A tryptophan sits on one of the helices of this target, an Hpt domain-containing protein from Limnobacter. The site around it is mostly helical, with a short loop carrying a glycine and two aspartates. The binder is a 93-residue minibinder. Every structure and outcome here reflects a prediction model's view of the interface, and none comes from the lab.

Target sequence: MTKTNESKIRLSGLIDMDDTLQRLGDDQQLFYQVLRWFAADLPNTLAGIETCLVSGDAQKTREAVHKLKGSAANAGATGLHAMVVEAEQLCKANELAKVKTRMVSVRQEINQIITLIEQLDD

Starting binder: DEEDEEEEEEEGGDEDGVKKRRRRRFRRIMRRLYNIYKTFPGNAPPKEKEKFKRMIKRNLRRYARAAEDEEEQEEMEDEVEELIEELEELEEE

Backbone model:
Amino acid sequence: MTKTNESKIRLSGLIDMDDTLQRLGDDQQLFYQVLRWFAADLPNTLAGIETCLVSGDAQKTREAVHKLKGSAANAGATGLHAMVVEAEQLCKANELAKVKTRMVSVRQEINQIITLIEQLDD
Amino acid sequence: DEEDEEEEEEEGGDEDGVKKRRRRRFRRIMRRLYNIYKTFPGNAPPKEKEKFKRMIKRNLRRYARAAEDEEEQEEMEDEVEELIEELEELEEE
Repeated sequence: MTKTNESKIRLSGLIDMDDTLQRLGDDQQLFYQVLRWFAADLPNTLAGIETCLVSGDAQKTREAVHKLKGSAANAGATGLHAMVVEAEQLCKANELAKVKTRMVSVRQEINQIITLIEQLDD
Repeated sequence: DEEDEEEEEEEGGDEDGVKKRRRRRFRRIMRRLYNIYKTFPGNAPPKEKEKFKRMIKRNLRRYARAAEDEEEQEEMEDEVEELIEELEELEEE
């Protein structure tokens, strides 16, 4: 019981829970299912960005980062979204070394989001 | 996007106005789920995509079954099936 409440409190610092819930018609059952989908998709999205970074292709990296930006916006992950917006601008400027540096924080926040969403089960 | 929002302050006492607001909310939720599906790319395993489509279908049919008459329910269920077809078209990349 207290674990779920602690996870909700921590998650509310990473995801705008009230706004995202409202956009889904205040349907909590649907909201948590959407969060689980978001969490399940994040590793694939992250892996795609990291592959593009290794290739050194700024345009492909930007496209992969842009996908994460859209996902974060839809899930209400406002802090992640802000970091990804900055990463996309760095891709546009062909500053891939700086993108790699920003991805450290992006990866850490993604891992926190995934962990917290998984802890909401039961 | 909402060009026939003619009765946004129309009141809660009018049953037709209540039905219109419920159907608009239903359609907005459908568009939201479509956009979520569209932006949760691409490389997700097919089994996860199937799970999301089943989740969409179950939740939207719950709204359809809450409809007040059978004609409205059938229309809403048809809209759910149309949404699922649109999602499957996105997968044919």

The binder meets the target with two helices and the loop between them. Each candidate makes one or two swaps in the incumbent, the best design so far, and is compared with it.

The first candidate swaps R to M at position 62, in the binder's second helix, where the arginine forms a salt bridge with target D27. Does its predicted binding retain, exceed or fall short of the incumbent's?

Prediction: It falls short, and the starting design stays. The model cannot place this variant with confidence. Methionine has no charge to offer the aspartate, so the missing salt bridge is the likely cause.

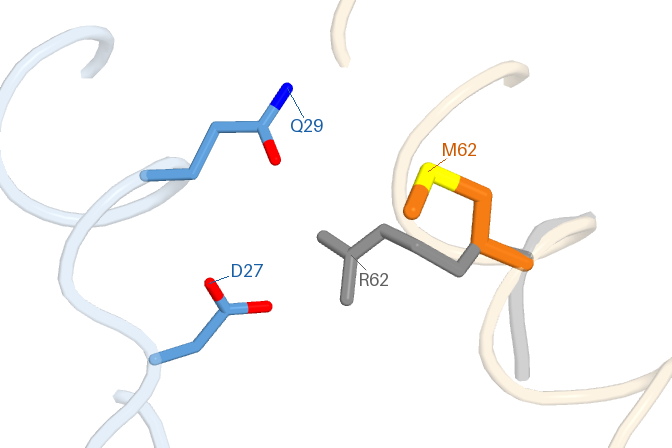
R to M at position 62 is overlaid on the earlier pose near target D27 and Q29, with the old side chain gray, the new one orange and target residues blue. Dashes in these pictures mark polar contacts in a single prediction; the text follows the consensus of the predictions, so the two can differ.

Now take D to E at position 4 with A to F at position 44, both in binder loops. D4 has no steady contact, and A44 only grazes target D41. Does modelled binding go up, go down or stay flat?

Prediction: Up, by a lot, and this becomes the incumbent. E4 still has no steady partner, while F44 rests against target W37 and A40. The pose shifts, with binder R25 gaining a salt bridge to target D26 and binder N59 and Y63 each losing a hydrogen bond. A ring covering the tryptophan is the plausible reason, though neither swap is tried alone.

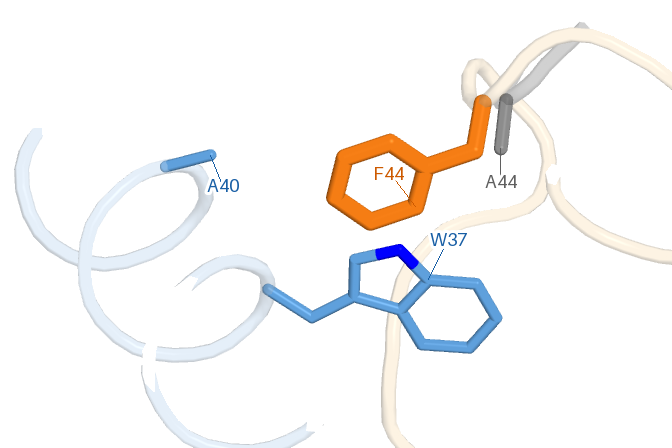
A to F at position 44 appears beside target W37 and A40, with the old binder overlaid on the new pose.

Consider N to A at position 43 with F to H at position 52. The binder's loop residue N43 brushes target N44, and its F52, in the second helix, lies against target L30, Q33, V34 and W37. What is the expected effect on binding?

Prediction: Strongly negative, so both swaps are dropped. No reliable pose emerges. Polar histidine may suit this largely greasy patch poorly, but the loop swap could also contribute.

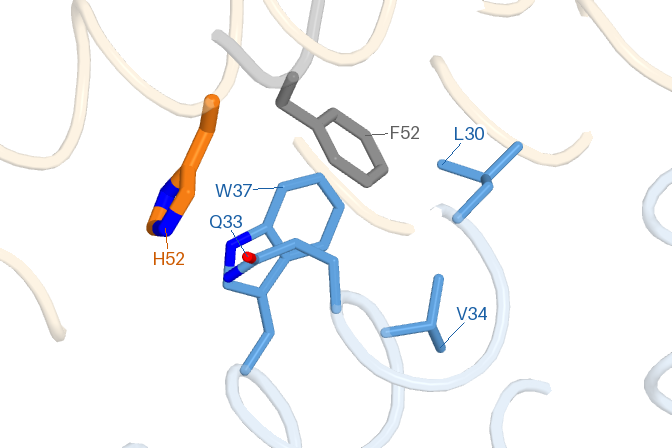
F to H at position 52 is shown with target L30, Q33, V34 and W37.

Another pair is K to L at position 51 and N to A at position 59, both in the second helix. Binder K51 hardly reaches target Q33, while N59 hydrogen bonds to the backbone of target L24 and touches D27 and L30. How would modelled engagement change?

Prediction: It is about unchanged, and the incumbent stays. L51 is as marginal as the lysine, A59 keeps only target D27, and binder F44 loses target A40. The contacts do not explain why these losses are tolerated.

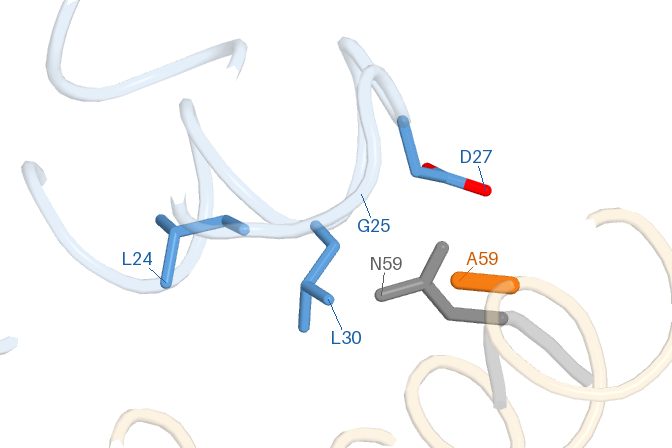
N to A at position 59 is shown with target L24, G25, D27 and L30.

Try F to Y at position 52, adding a hydroxyl to the ring that meets target L30, Q33, V34 and W37. Does predicted binding match, beat or trail the incumbent's?

Prediction: It trails, and F52 stays. Tyrosine keeps target L30 and W37 but loses Q33 and V34, and a new hydrogen bond from binder N43 to target D41 does not make up the difference. As with histidine, a polar group seems unwelcome here.

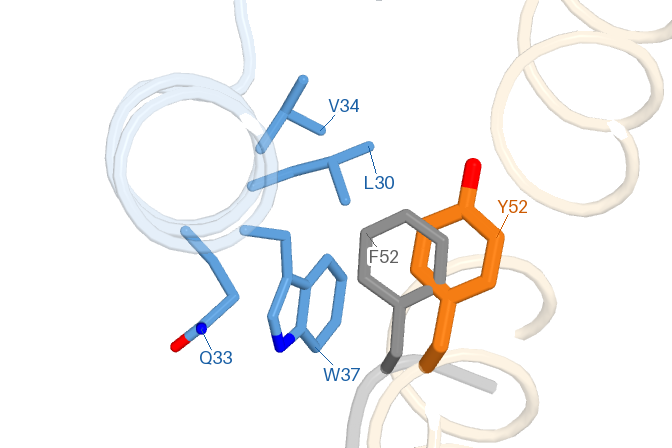
F to Y at position 52 is shown with target L30, Q33, V34 and W37.

Take L to A at position 33 with F to W at position 44. Binder L33, in the first helix, touches target L30, and F44 covers target W37 and A40. Is computed binding up, down or flat?

Prediction: Far down, and neither swap is kept. The model finds no pose it trusts. Alanine may leave a cavity, or tryptophan may crowd the loop, and the pair cannot tell us which.

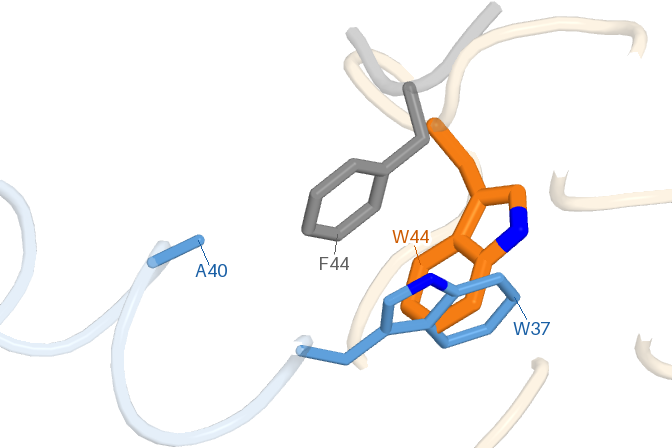
F to W at position 44 is overlaid on the earlier pose beside target W37 and A40.

Now swap R to S at position 32, in the first helix, where the binder's arginine lies against target R23. What is the predicted effect on binding?

Prediction: Positive, and the candidate takes over as incumbent. Serine still touches target R23, and removing one of two neighboring positive charges probably eases repulsion. Although the first helix sheds some contacts, binder E48 and K51 gain hydrogen bonds to target W37 and Q33 respectively, and binder F44 reaches target D41.

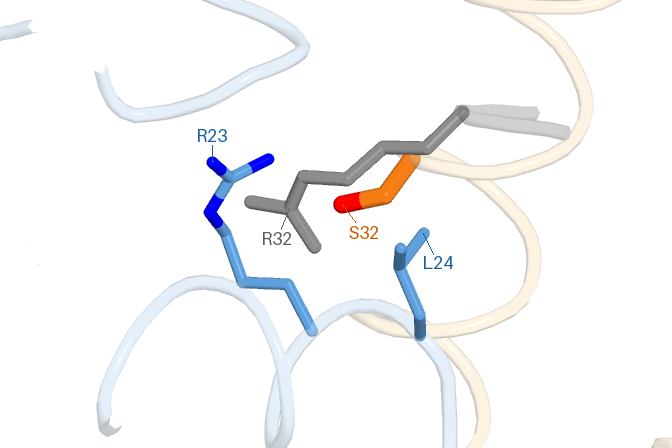
R to S at position 32 is shown with target R23 and L24.

N to A at position 59 returns, this time alone. The binder's asparagine still bonds to the backbone of target L24 and touches D27 and L30. How would expected engagement change?

Prediction: It weakens, so N59 stays. Alanine again keeps only target D27, and the recently gained hydrogen bonds from binder E48 and K51 disappear. Since the earlier pair was neutral, the value of the asparagine's amide seems to depend on the rest of the design.

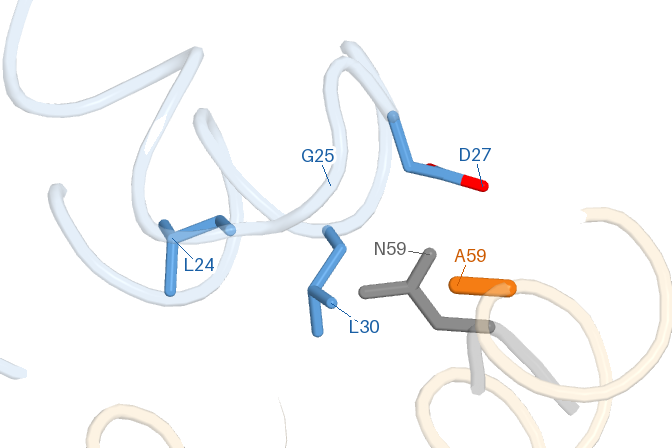
N to A at position 59 is shown with target L24, G25, D27 and L30.

Consider I to G at position 29 with K to M at position 51. Binder I29, in the first helix, rests on target R23 and G25, while K51 now bonds to target Q33 and lies against it and W37. Does predicted binding hold, exceed or fall short?

Prediction: It falls far short, and the incumbent stands. Glycine scarcely reaches target R23, and methionine has no steady contact. Either loss could matter, and glycine also tends to loosen a helix.

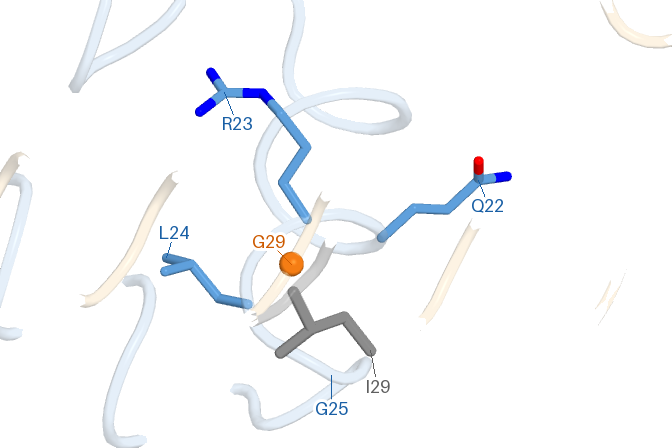
I to G at position 29 is shown with target Q22, R23, L24 and G25.

Try M to L at position 55, in the second helix, where methionine lies across target Q29, L30 and Q33. Does modelled binding rise, fall or stay flat?

Prediction: It falls sharply, and M55 stays. Leucine touches the same three residues, so its contacts do not explain the drop. Its branched shape may fit less well than flexible methionine, and binder F44 does lose target D41.

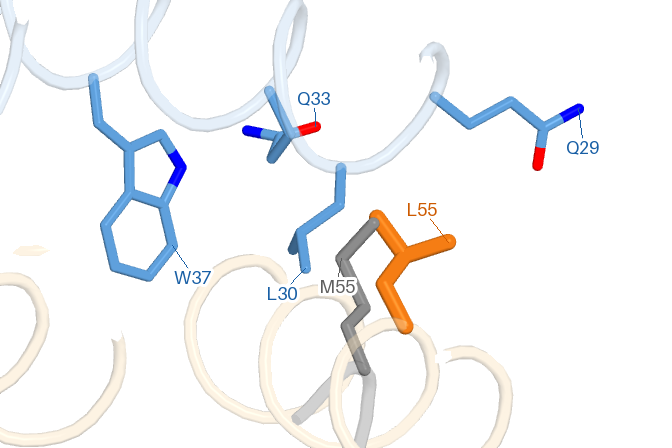
M to L at position 55 is shown with target Q29, L30, Q33 and W37.

Take R to D at position 28 with F to R at position 44. Binder R28, in the first helix, forms a salt bridge with target D19 but also lies against the like-charged R23. Binder F44 covers target W37, A40 and D41. What is the computed effect on binding?

Prediction: Strongly negative, so both are discarded. D28 loses the salt bridge and only grazes target R23, while R44 keeps just W37. Charges that look complementary to target R23 and D41 yield no new salt bridge, and the blame cannot be divided.

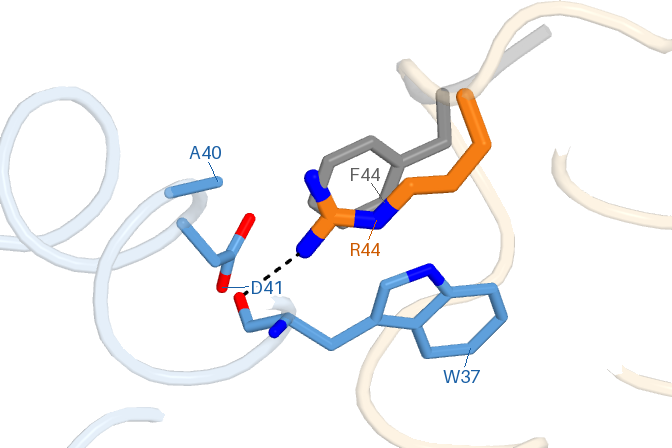
F to R at position 44 is shown with target W37, A40 and D41.

Now swap I to L at position 29, where the binder's isoleucine meets target R23 and G25. How would predicted engagement change?

Prediction: It weakens greatly, and I29 stays. Leucine keeps target G25 but trades R23 for L24, and binder K51 no longer lies against target Q33. The two side chains are equal in size, so branching probably matters here.

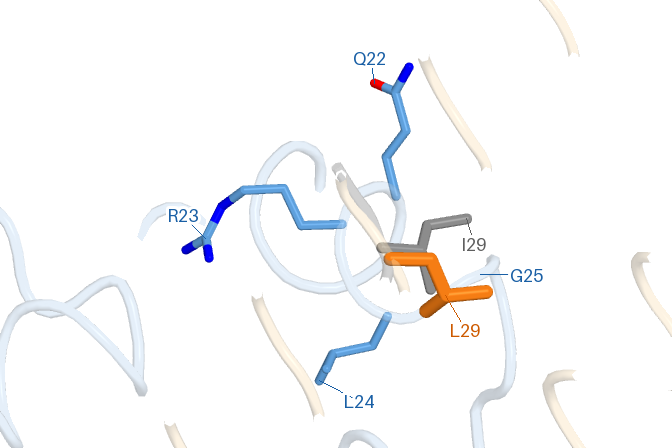
I to L at position 29 is shown with target Q22, R23, L24 and G25.

Consider E to L at position 48, in the second helix, where glutamate hydrogen bonds to target W37. Does expected binding match, beat or trail the incumbent's?

Prediction: It trails by a wide margin, and E48 stays. Leucine makes only faint contact with the tryptophan. That ring carries an NH donor, which a carboxylate can pair with and a hydrocarbon cannot, a likely reason for the loss.

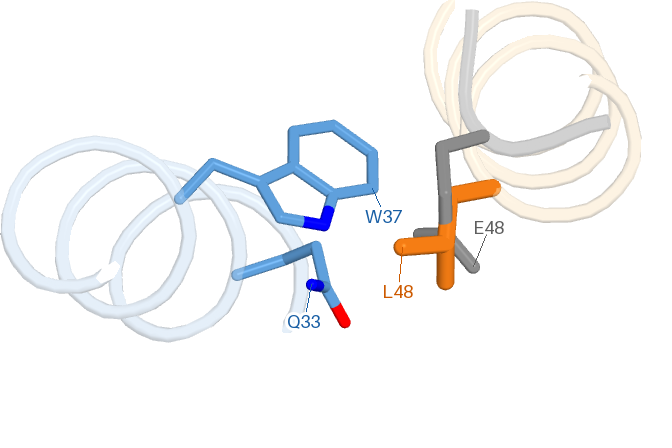
E to L at position 48 is shown with target Q33 and W37.

K to L at position 51 returns on its own, with the binder's lysine bonding to target Q33 and lying against it and W37. Is modelled binding up, down or flat?

Prediction: Far down, so K51 stays. Leucine only brushes target Q33. When this swap was part of a neutral pair, the lysine was hardly engaged, which suggests it matters once its long chain and amine have partners.

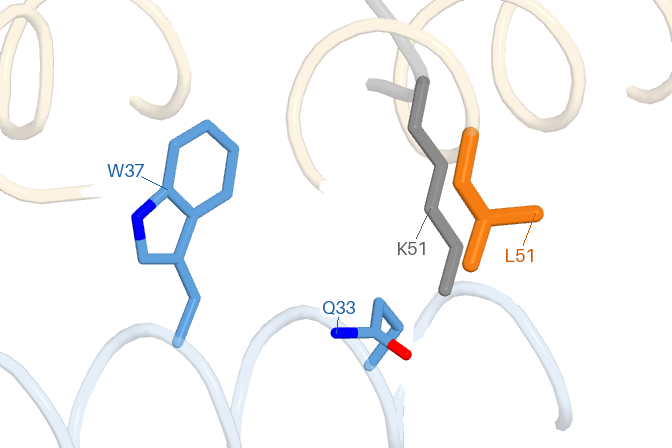
K to L at position 51 is shown with target Q33 and W37.

Try M to S at position 55, shortening the side chain that spans target Q29, L30 and Q33. What is the predicted effect on binding?

Prediction: Strongly negative, and methionine stays again. Serine only skims target D27, L30 and Q33, and binder K51 lets go of Q33. Taken with leucine, this suggests the position needs both reach and an unbranched shape.

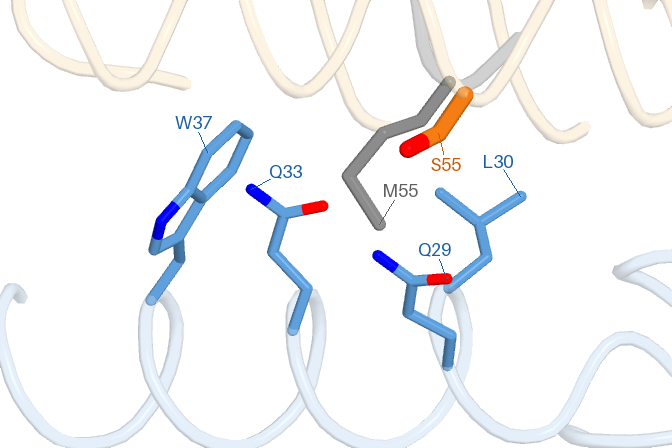
M to S at position 55 is shown with target Q29, L30, Q33 and W37.

Now swap F to L at position 52, where the binder's ring currently meets target L30, V34 and W37. How would computed engagement change?

Prediction: It strengthens, making this the incumbent. Leucine touches only target W37, and binder Y63 gains contact with target G25. The shorter contact list does not explain the gain. Unlike histidine and tyrosine, leucine is wholly nonpolar, and its smaller size may let the helix settle better.

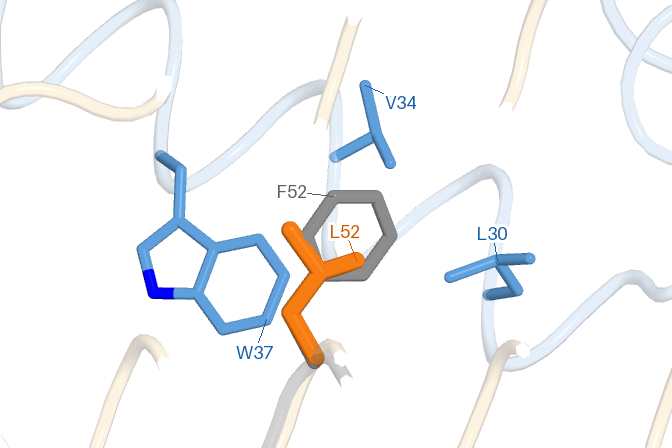
F to L at position 52 is shown with target L30, V34 and W37.

Take T to F at position 39 with M to L at position 55. Binder T39, in the first helix, hydrogen bonds to target N74, and M55 spans target Q29, L30 and Q33. Does predicted binding hold, exceed or fall short?

Prediction: It falls short, and neither swap is kept. F39 has no steady contact, and L55 loses target Q29. The leucine already fared badly alone in the previous incumbent, so the lost hydrogen bond need not be the cause.

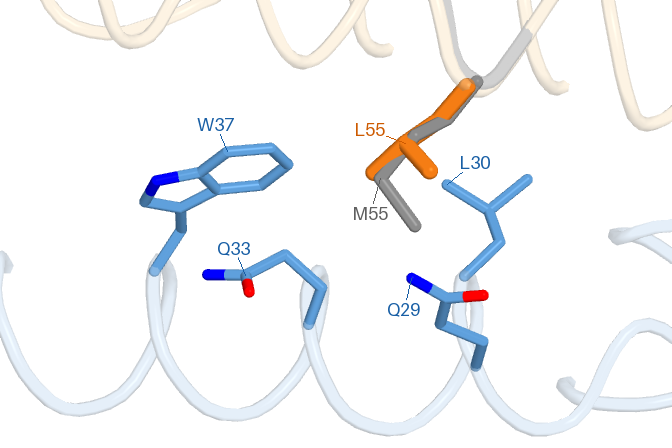
M to L at position 55 is shown with target Q29, L30, Q33 and W37.

Consider I to L at position 29 with T to F at position 39. Binder I29 rests on target R23 and G25, and T39 bonds to target N74. Does expected binding go up, go down or stay flat?

Prediction: Down, and the incumbent remains. L29 again trades target R23 for L24, F39 only grazes target N74, and binder S32 no longer lies against target R23. Because phenylalanine at 39 appears only beside swaps that already lost alone, its own effect is unresolved.

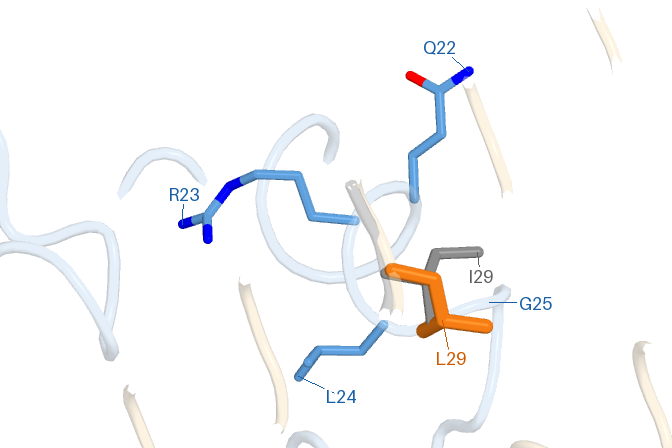
I to L at position 29 is shown with target Q22, R23, L24 and G25.

The overall best design carries D to E at position 4, R to S at position 32, A to F at position 44 and F to L at position 52. It is predicted to bind far better than the start, and its interface is modelled with confidence.

Final binder: DEEEEEEEEEEGGDEDGVKKRRRRRFRRIMRSLYNIYKTFPGNFPPKEKEKLKRMIKRNLRRYARAAEDEEEQEEMEDEVEELIEELEELEEE

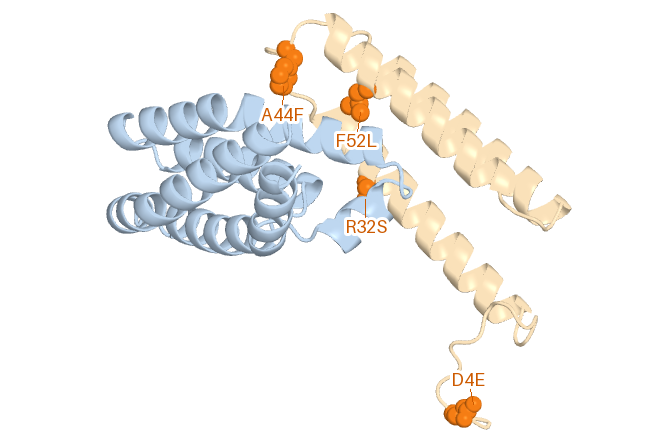
The whole final complex shows the target in pale blue and the binder in pale orange, with side chains that differ from the start as orange spheres.

The predictions favor a binder that surrounds target W37 with two kinds of chemistry. Binder F40, F44 and L52 supply nonpolar surface, while E48 hydrogen bonds to the tryptophan and K51 lies along it and bonds to target Q33. Nearby, they favor a long, flexible methionine at binder position 55, across target Q29, L30 and Q33.

Toward the target's loop, they favor the binder's isoleucine at 29 against R23 and G25, a small uncharged serine at 32 beside R23, an asparagine at 59 for the L24 backbone, and an arginine at 62 for D27. Binder R28 and T39 add links to target D19 and N74, though neither is tested alone.

They disfavor arginine at binder position 32, polar rings at 52, and greasy replacements for the polar partners at 48, 51 and 62. Even leucine, a seemingly mild substitute, is predicted to cost binding at 29 and 55, where the shape of the side chain appears to count as much as its hydrophobicity.